Mutating a minibinder against a calcineurin-like phosphoesterase

The target was a calcineurin-like phosphoesterase domain-containing protein from Actinomycetes, possibly a single domain of the full protein.

Target sequence: MTIAHLSDTHFGGHPTATERVRTALAHVAAMSPPVDVVLVTGDIVDHGSEEEYAEAREVLAGWGGPAPMLMCPGNHDVREPYARVLRGRPDAATVSAVDEVHRVGAAKFVMLDSLVSGQAGERVDHGVLAQDSLDLLDAELASGDPTFVCLHHPPVDIHIELMDPIRLRNAEELAAVLERHDNVVATFVGHAHTACATTFAGRPLLIGGGIVSTVTLDAEPLPLITSELPPSFAVHLIGDDGRVVTHWRTLS

The binder was a helical miniprotein of 67 residues, which began as: MQEELREFAQRIIERVQRNEREGIDFSELMEKIRDINPEDLEEGGEEVLRLLREFLRENGVELLDQI

Folding the sequences together gives this model.
Amino acid sequence: MTIAHLSDTHFGGHPTATERVRTALAHVAAMSPPVDVVLVTGDIVDHGSEEEYAEAREVLAGWGGPAPMLMCPGNHDVREPYARVLRGRPDAATVSAVDEVHRVGAAKFVMLDSLVSGQAGERVDHGVLAQDSLDLLDAELASGDPTFVCLHHPPVDIHIELMDPIRLRNAEELAAVLERHDNVVATFVGHAHTACATTFAGRPLLIGGGIVSTVTLDAEPLPLITSELPPSFAVHLIGDDGRVVTHWRTLS
Amino acid sequence: MQEELREFAQRIIERVQRNEREGIDFSELMEKIRDINPEDLEEGGEEVLRLLREFLRENGVELLDQI
């Protein structure tokens, strides 16, 4: 199985955002054989406006490949227009988490909503998984099918001071769900705007690089956040033995 | 906790100064950080980042708006 993993597209946030997304998707669309899945792991748009979601829908739907494109929301997204305009789920727009379960071949993709709504609509930057989302994941894992778990917020510290306070806050609850099952293949996340590979709950945790910008390490002689680096995304290759091999891509 | 949050803010401010050069006075921000009363360091760290983002935006720097 071949998975293209994009993250943090931030439509409406930077003048180059749309072109950077189109460049990455053109690369993916040119792959032969075609990828099996495209993932976009949150922060789809920058401000959560209907206009931004309409642009995102147009660009993402028009990407030119045959694979399904699966998404979850991030902390810059707003549930109601995300669900209604981008996902075509107007009924979900009046309730809590916008979780999705997808089957691609023999595998499941559980796309989890870790967005936290602030008081008076204020953006909250950390993530939390609702109990209903954890229960959904536990129920879906019980089938024994190979399953990929996808959400926006990393469930671990990544040793970047800018990002660690605004990670997934209830990561121990997620770990407990994953540890009850043996069919979790990997966890895919975004949020950090940097390509990163580690483990979580004894399985691979892969962080997609930011399309729009890159967050740098404290030790690097670089700006803290920069749009001067090219778009970054991942190609995950899943072998018949369940081994995950990730190839990072940066495009000019 | 209050010393840890101050040191956290100072490290990020140093990174921002390297990126944006000099000329921004962070004294008012550091006073606001002193007045926060979070339950733990995660909540405190997030509030520092929110205050820093707002302060930088007031000074014409949109560096932290993307995260």

The site lay in the target's loops. Target residues 216 to 225 faced binder helix 1, residues 123 to 126 faced helix 3, and residues 161 to 169 met both helices. The binder's C-terminal tail reached toward target His10, Asn75 and Ser213.

All structures and outcomes were computed by a predictive model, not measured. Each design was made from the running best, initially the starting binder, and compared with it.

1. Given p.Arg18Met, the model expected essentially unaltered binding. Binder Arg18, in helix 1, had only grazed target Asp218 and Glu220, and methionine found no lasting contact. Despite its acidic neighbours, this positive charge apparently contributed little. The mutation was not kept.

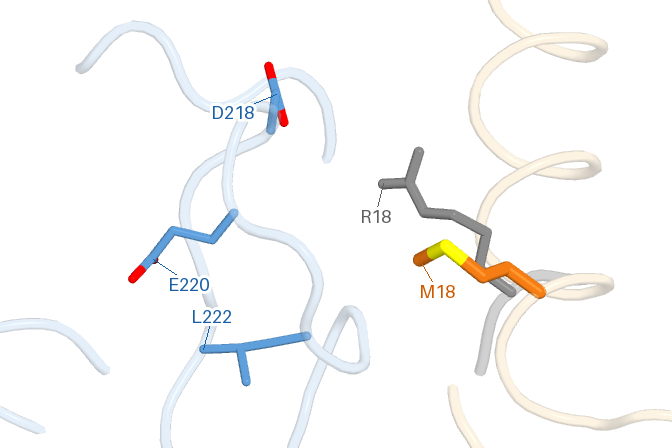
The p.Arg18Met site, with the old side chain in gray, the new one in orange, and target Asp218, Glu220 and Leu222 in blue. Here and below, any dashes link polar atoms that lie close in one sampled model; some don't hold up in repeat predictions, and the text doesn't count them.

2. When p.Ile12Gly and p.Leu64Asp were applied together, predicted binding went down. In the binder's tail, Leu64 had rested against target Leu162, whereas aspartate lay against target Ile225, placing a charge beside a nonpolar side chain. Binder position 12 had only marginal contact before and after, but glycine tends to destabilize helices. Either mutation could have caused the decline, and both were dropped.

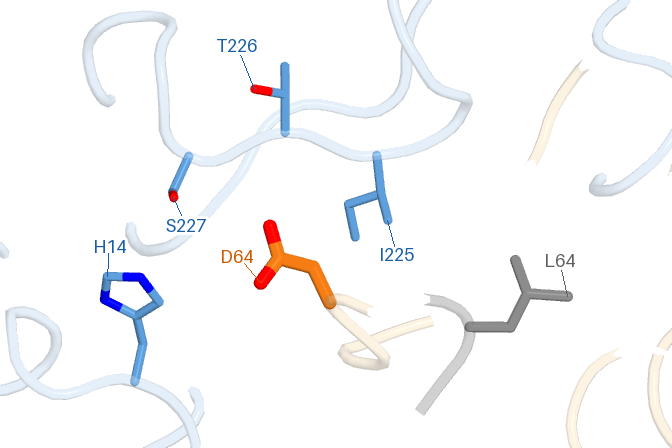
The p.Leu64Asp site, with the old binder laid onto the new pose, near target His14, Ile225, Thr226 and Ser227.

3. The p.Arg11Gln design was predicted to bind far more loosely than the running best. Binder Arg11, in helix 1, had lain against target Glu161 and formed a salt bridge with it. With glutamine, the model could not place the binder reliably, so no new contacts could be read. Glutamine can form hydrogen bonds but has no charge, which suggested that the ion pair helped anchor the helix. Arg11 stayed.

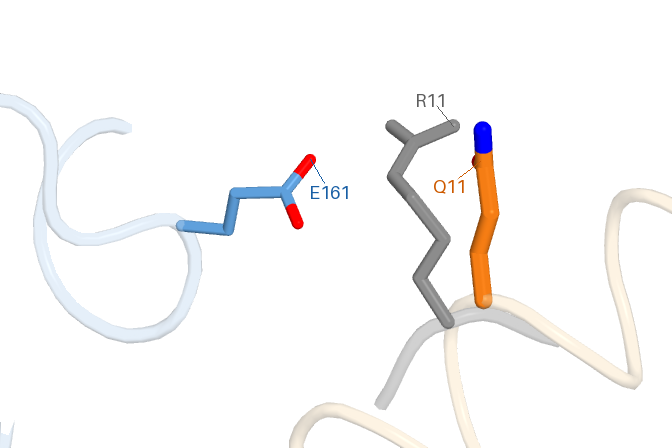
The p.Arg11Gln variant laid onto the earlier design's pose, beside target Glu161.

4. Placing p.Glu46Phe in the running best shifted modelled binding unfavorably. Binder Glu46, in helix 3, had hydrogen-bonded to the backbone of target Asp125 and His126 and to the His126 side chain, while forming a salt bridge with target Arg169. Phenylalanine preserved the packing against target His126 and Ile166 but none of these polar interactions. That network was probably worth more than any relief from removing a negative charge near Asp125. The mutation was discarded.

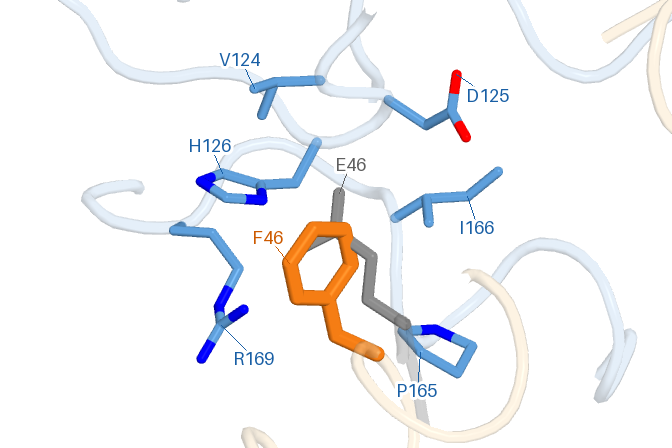
The p.Glu46Phe site among target Asp125, His126, Ile166 and Arg169.

5. When p.Asn19Tyr was put into the binder, predicted affinity rose. Binder Asn19, in helix 1, had touched only target Pro223, while tyrosine spread across Pro221, Leu222 and Pro223. Aromatic rings sit well against prolines, and the broader packing plausibly explained the gain, even though binder Phe8 lost contact with target Pro165. This design became the running best.

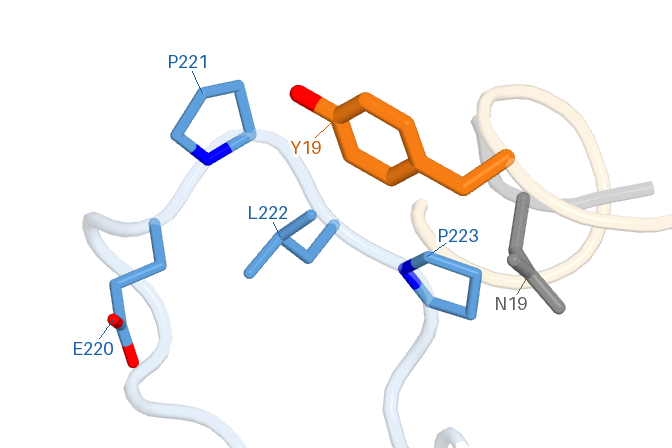
The p.Asn19Tyr site beside target Glu220, Pro221, Leu222 and Pro223.

6. The pair p.Val16Ile and p.Glu42Ile was evaluated, and the computed effect on binding was neutral. Binder Ile16 settled against target Leu224, which valine had scarcely reached. In helix 3, Ile42 gave up the glutamate's salt bridges to target Arg167 and Arg169 and lay against Pro165 and Arg169. Added packing may have offset the lost charge pairing, or both effects may have been small. Neither mutation was kept.

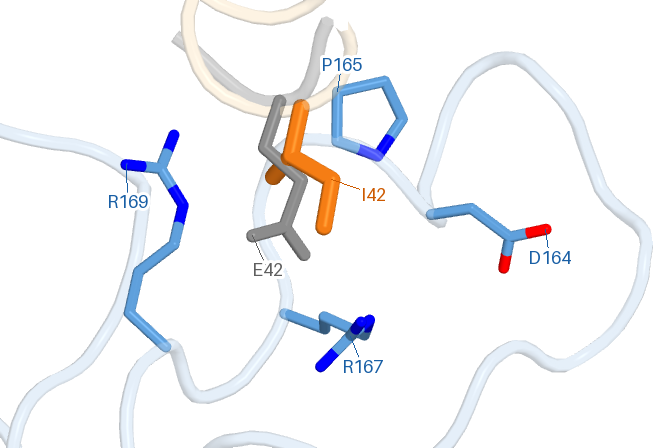
The p.Glu42Ile site with target Asp164, Pro165, Arg167 and Arg169.

7. Given p.Leu63Phe and p.Gln66Thr, the model expected about the same binding. In the binder's tail, Phe63 covered target Leu224 and Ile225 just as leucine had, so the ring reached no new partner. Thr66 lost the glutamine's hydrogen bond to target Ser213, and its backbone bonded to target His10 in place of His76. The tail seemed to accommodate the pair without benefit, and the running best stood.

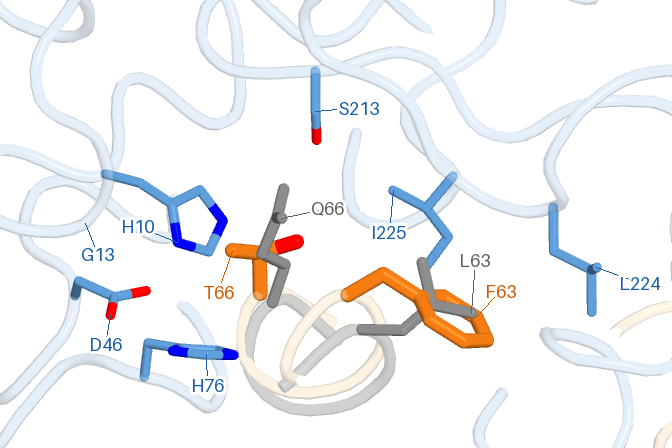
The p.Gln66Thr and p.Leu63Phe sites with target His10, His76, Ser213, Leu224 and Ile225.

8. When p.Arg15Val was applied, predicted binding went down. Binder Arg15 had reached from helix 1 to form a salt bridge with target Asp218 and hydrogen bonds with Thr216 and the Leu217 backbone. Valine retained only the contact with target Leu224. A short nonpolar side chain could not replace the guanidinium group, and new contacts elsewhere apparently did not compensate. Arg15 was retained.

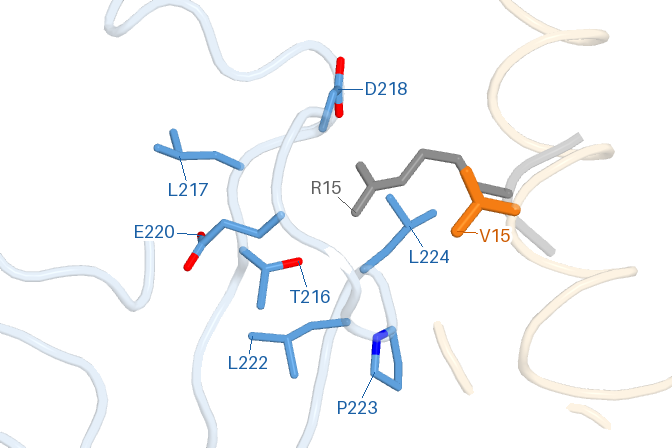
The p.Arg15Val site beside target Thr216, Leu217, Asp218 and Leu224.

9. The design carrying p.Tyr19Arg and p.Gln66Thr was predicted to bind more loosely than the running best. Binder Arg19 stayed against target Pro221 and Leu222 and hydrogen-bonded to the backbone of Asp218 and Glu220, but no longer covered Pro223. Binder Thr66 again lacked the bond to target Ser213, and binder Arg15 lost its bond to target Thr216. Since p.Gln66Thr had been tolerated in design 7, losing the aromatic ring was the likelier cause, though it was not isolated. Both mutations were dropped.

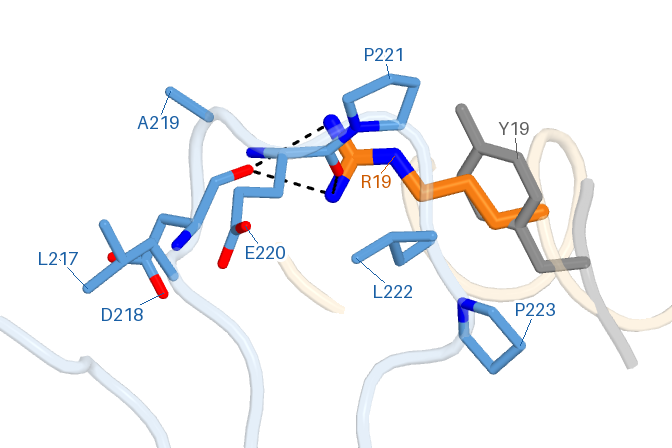
The p.Tyr19Arg site along the target loop from Leu217 to Pro223.

10. Placing p.Arg50Lys in the running best left modelled binding about where it was. Binder Arg50, in helix 3, had no persistent partner, while lysine formed a salt bridge with target Glu122. An ion pair at the edge of an interface competes with water, which may be why this one brought no clear gain. The mutation was not carried forward.

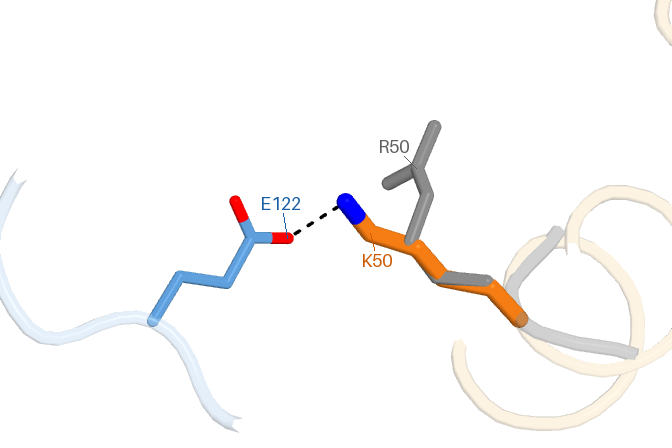
The p.Arg50Lys site with target Glu122.

11. When p.Glu46Tyr and p.Gln66Met were put into the binder, predicted affinity fell sharply. Binder Tyr46 touched only target Ile166, giving up the polar network with Asp125, His126 and Arg169. Binder Met66 lay against target His10 and Val212 but lost the hydrogen bond to Ser213. The result echoed the aromatic substitution in design 4, although the larger loss could not be assigned to either mutation alone. Neither was kept.

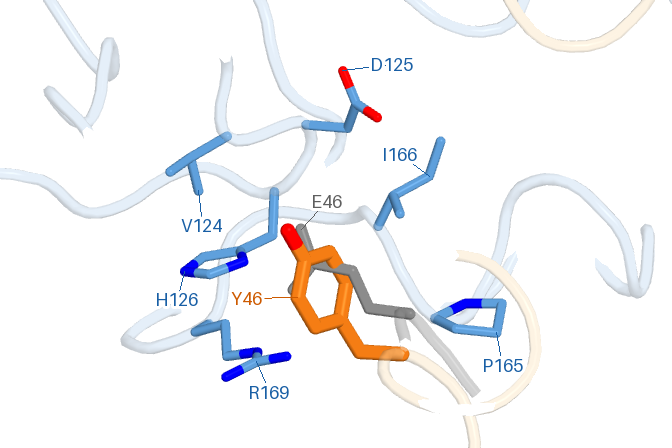
The p.Glu46Tyr site among target Asp125, His126, Ile166 and Arg169.

12. The combination of p.Val16Ile and p.Leu63Phe was evaluated, and the predicted effect on binding was neutral. As before, binder Ile16 reached target Leu224, and binder Phe63 kept the leucine's contacts with target Leu224 and Ile225. Together with designs 6 and 7, this suggested that the nonpolar patch accepted extra bulk without rewarding it. The running best was unchanged.

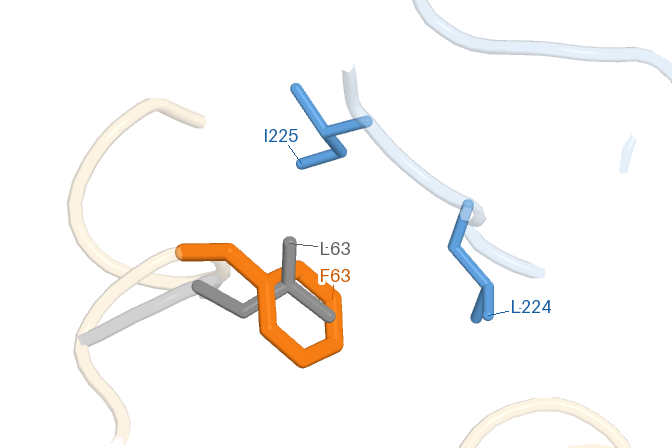
The p.Leu63Phe site beside target Leu224 and Ile225.

13. Given p.Arg53Val, the model expected greatly diminished binding. Binder Arg53, in helix 3, had formed a salt bridge with target Asp125, despite lying near the like-charged target Arg123. Valine made no stable contact, and binder Leu63 also slipped off target Leu224. Unlike the ion pair added in design 10, this one appeared central to holding the binder in place. Arg53 stayed.

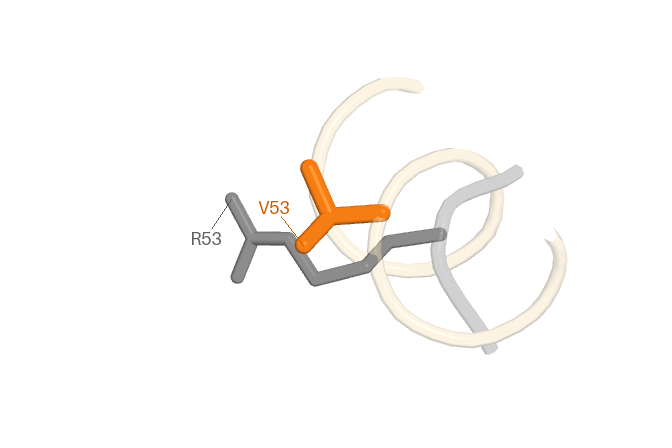
The p.Arg53Val site, with the old binder laid onto the new pose and no target residue near enough to draw.

14. When p.Glu39Lys and p.Glu42Asp were applied together, predicted binding went up. Binder Asp42 kept the salt bridge to target Arg167, along with its packing and backbone hydrogen bond to Arg169, but lost the Arg169 salt bridge. Binder position 39, in a loop, had no lasting contact with either side chain. The contacts did not explain the gain, and neither mutation was tested alone. Both entered the running best.

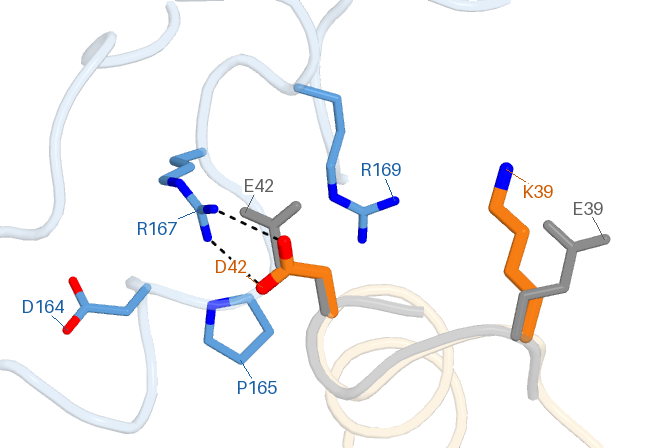
The p.Glu42Asp and p.Glu39Lys sites with target Asp164, Pro165, Arg167 and Arg169.

15. The design carrying p.Glu20His and p.Gln66Thr was predicted to bind far more loosely than the running best. Binder Glu20 had only brushed target Pro223, and histidine found no steady partner. Binder Thr66 traded the bonds to target His76 and Ser213 for backbone bonds to His10 and His193. Binder Arg15, Tyr19 and Leu63 also lost contacts with target Leu222, Pro221 and Ile225, respectively. A weaker grip on that loop may have mattered, but the two mutations could not be separated. Both were rejected.

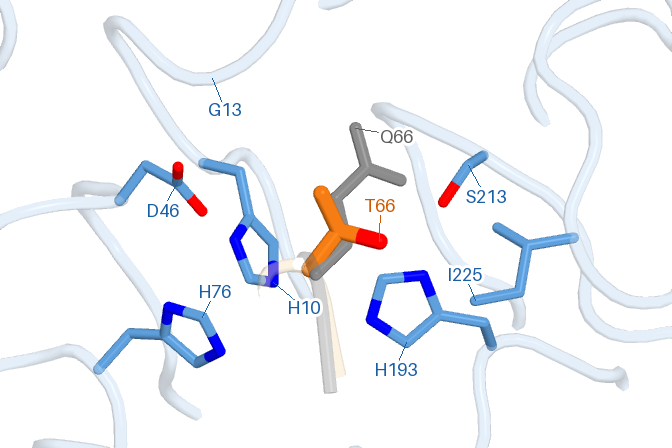
The p.Gln66Thr site with target His10, His76, His193 and Ser213.

The overall best was design 14, which carried p.Asn19Tyr, p.Glu39Lys and p.Glu42Asp. Its interface was modelled with confidence, and its predicted binding was far better than that of the starting binder.

Final sequence: MQEELREFAQRIIERVQRYEREGIDFSELMEKIRDINPKDLDEGGEEVLRLLREFLRENGVELLDQI

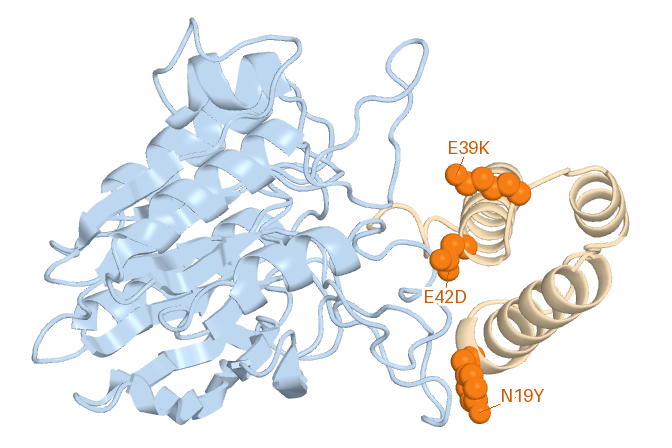
The whole final complex, with the target in pale blue, the binder in pale orange, and the side chains that differ from the start as orange spheres.

The predictions favored a binder that met this target's loops with well-placed charges. Binder Arg11 paired with target Glu161 and binder Arg53 with target Asp125, and replacing either was very costly. Binder Arg15, facing target Asp218, and binder Glu46, between target His126 and Arg169, combined charge pairing with hydrogen bonds to the target backbone. The model also favored tyrosine at binder position 19, against the target's Pro221 to Pro223 stretch, and Lys39 with Asp42 as a pair. Nonpolar binder residues Leu49, Leu63, Leu64 and Ile67 together covered target Leu162, Met163, Leu224 and Ile225, although none was tested alone.

The predictions argued against uncharged replacements for the three anchoring arginines, an aromatic ring at binder position 46, and the pairings of Gly12 with Asp64 and of Thr66 with Arg19 or His20. Extra bulk at binder positions 16 and 63, methionine at 18 and a new salt bridge from 50 were tolerated but brought no predicted gain.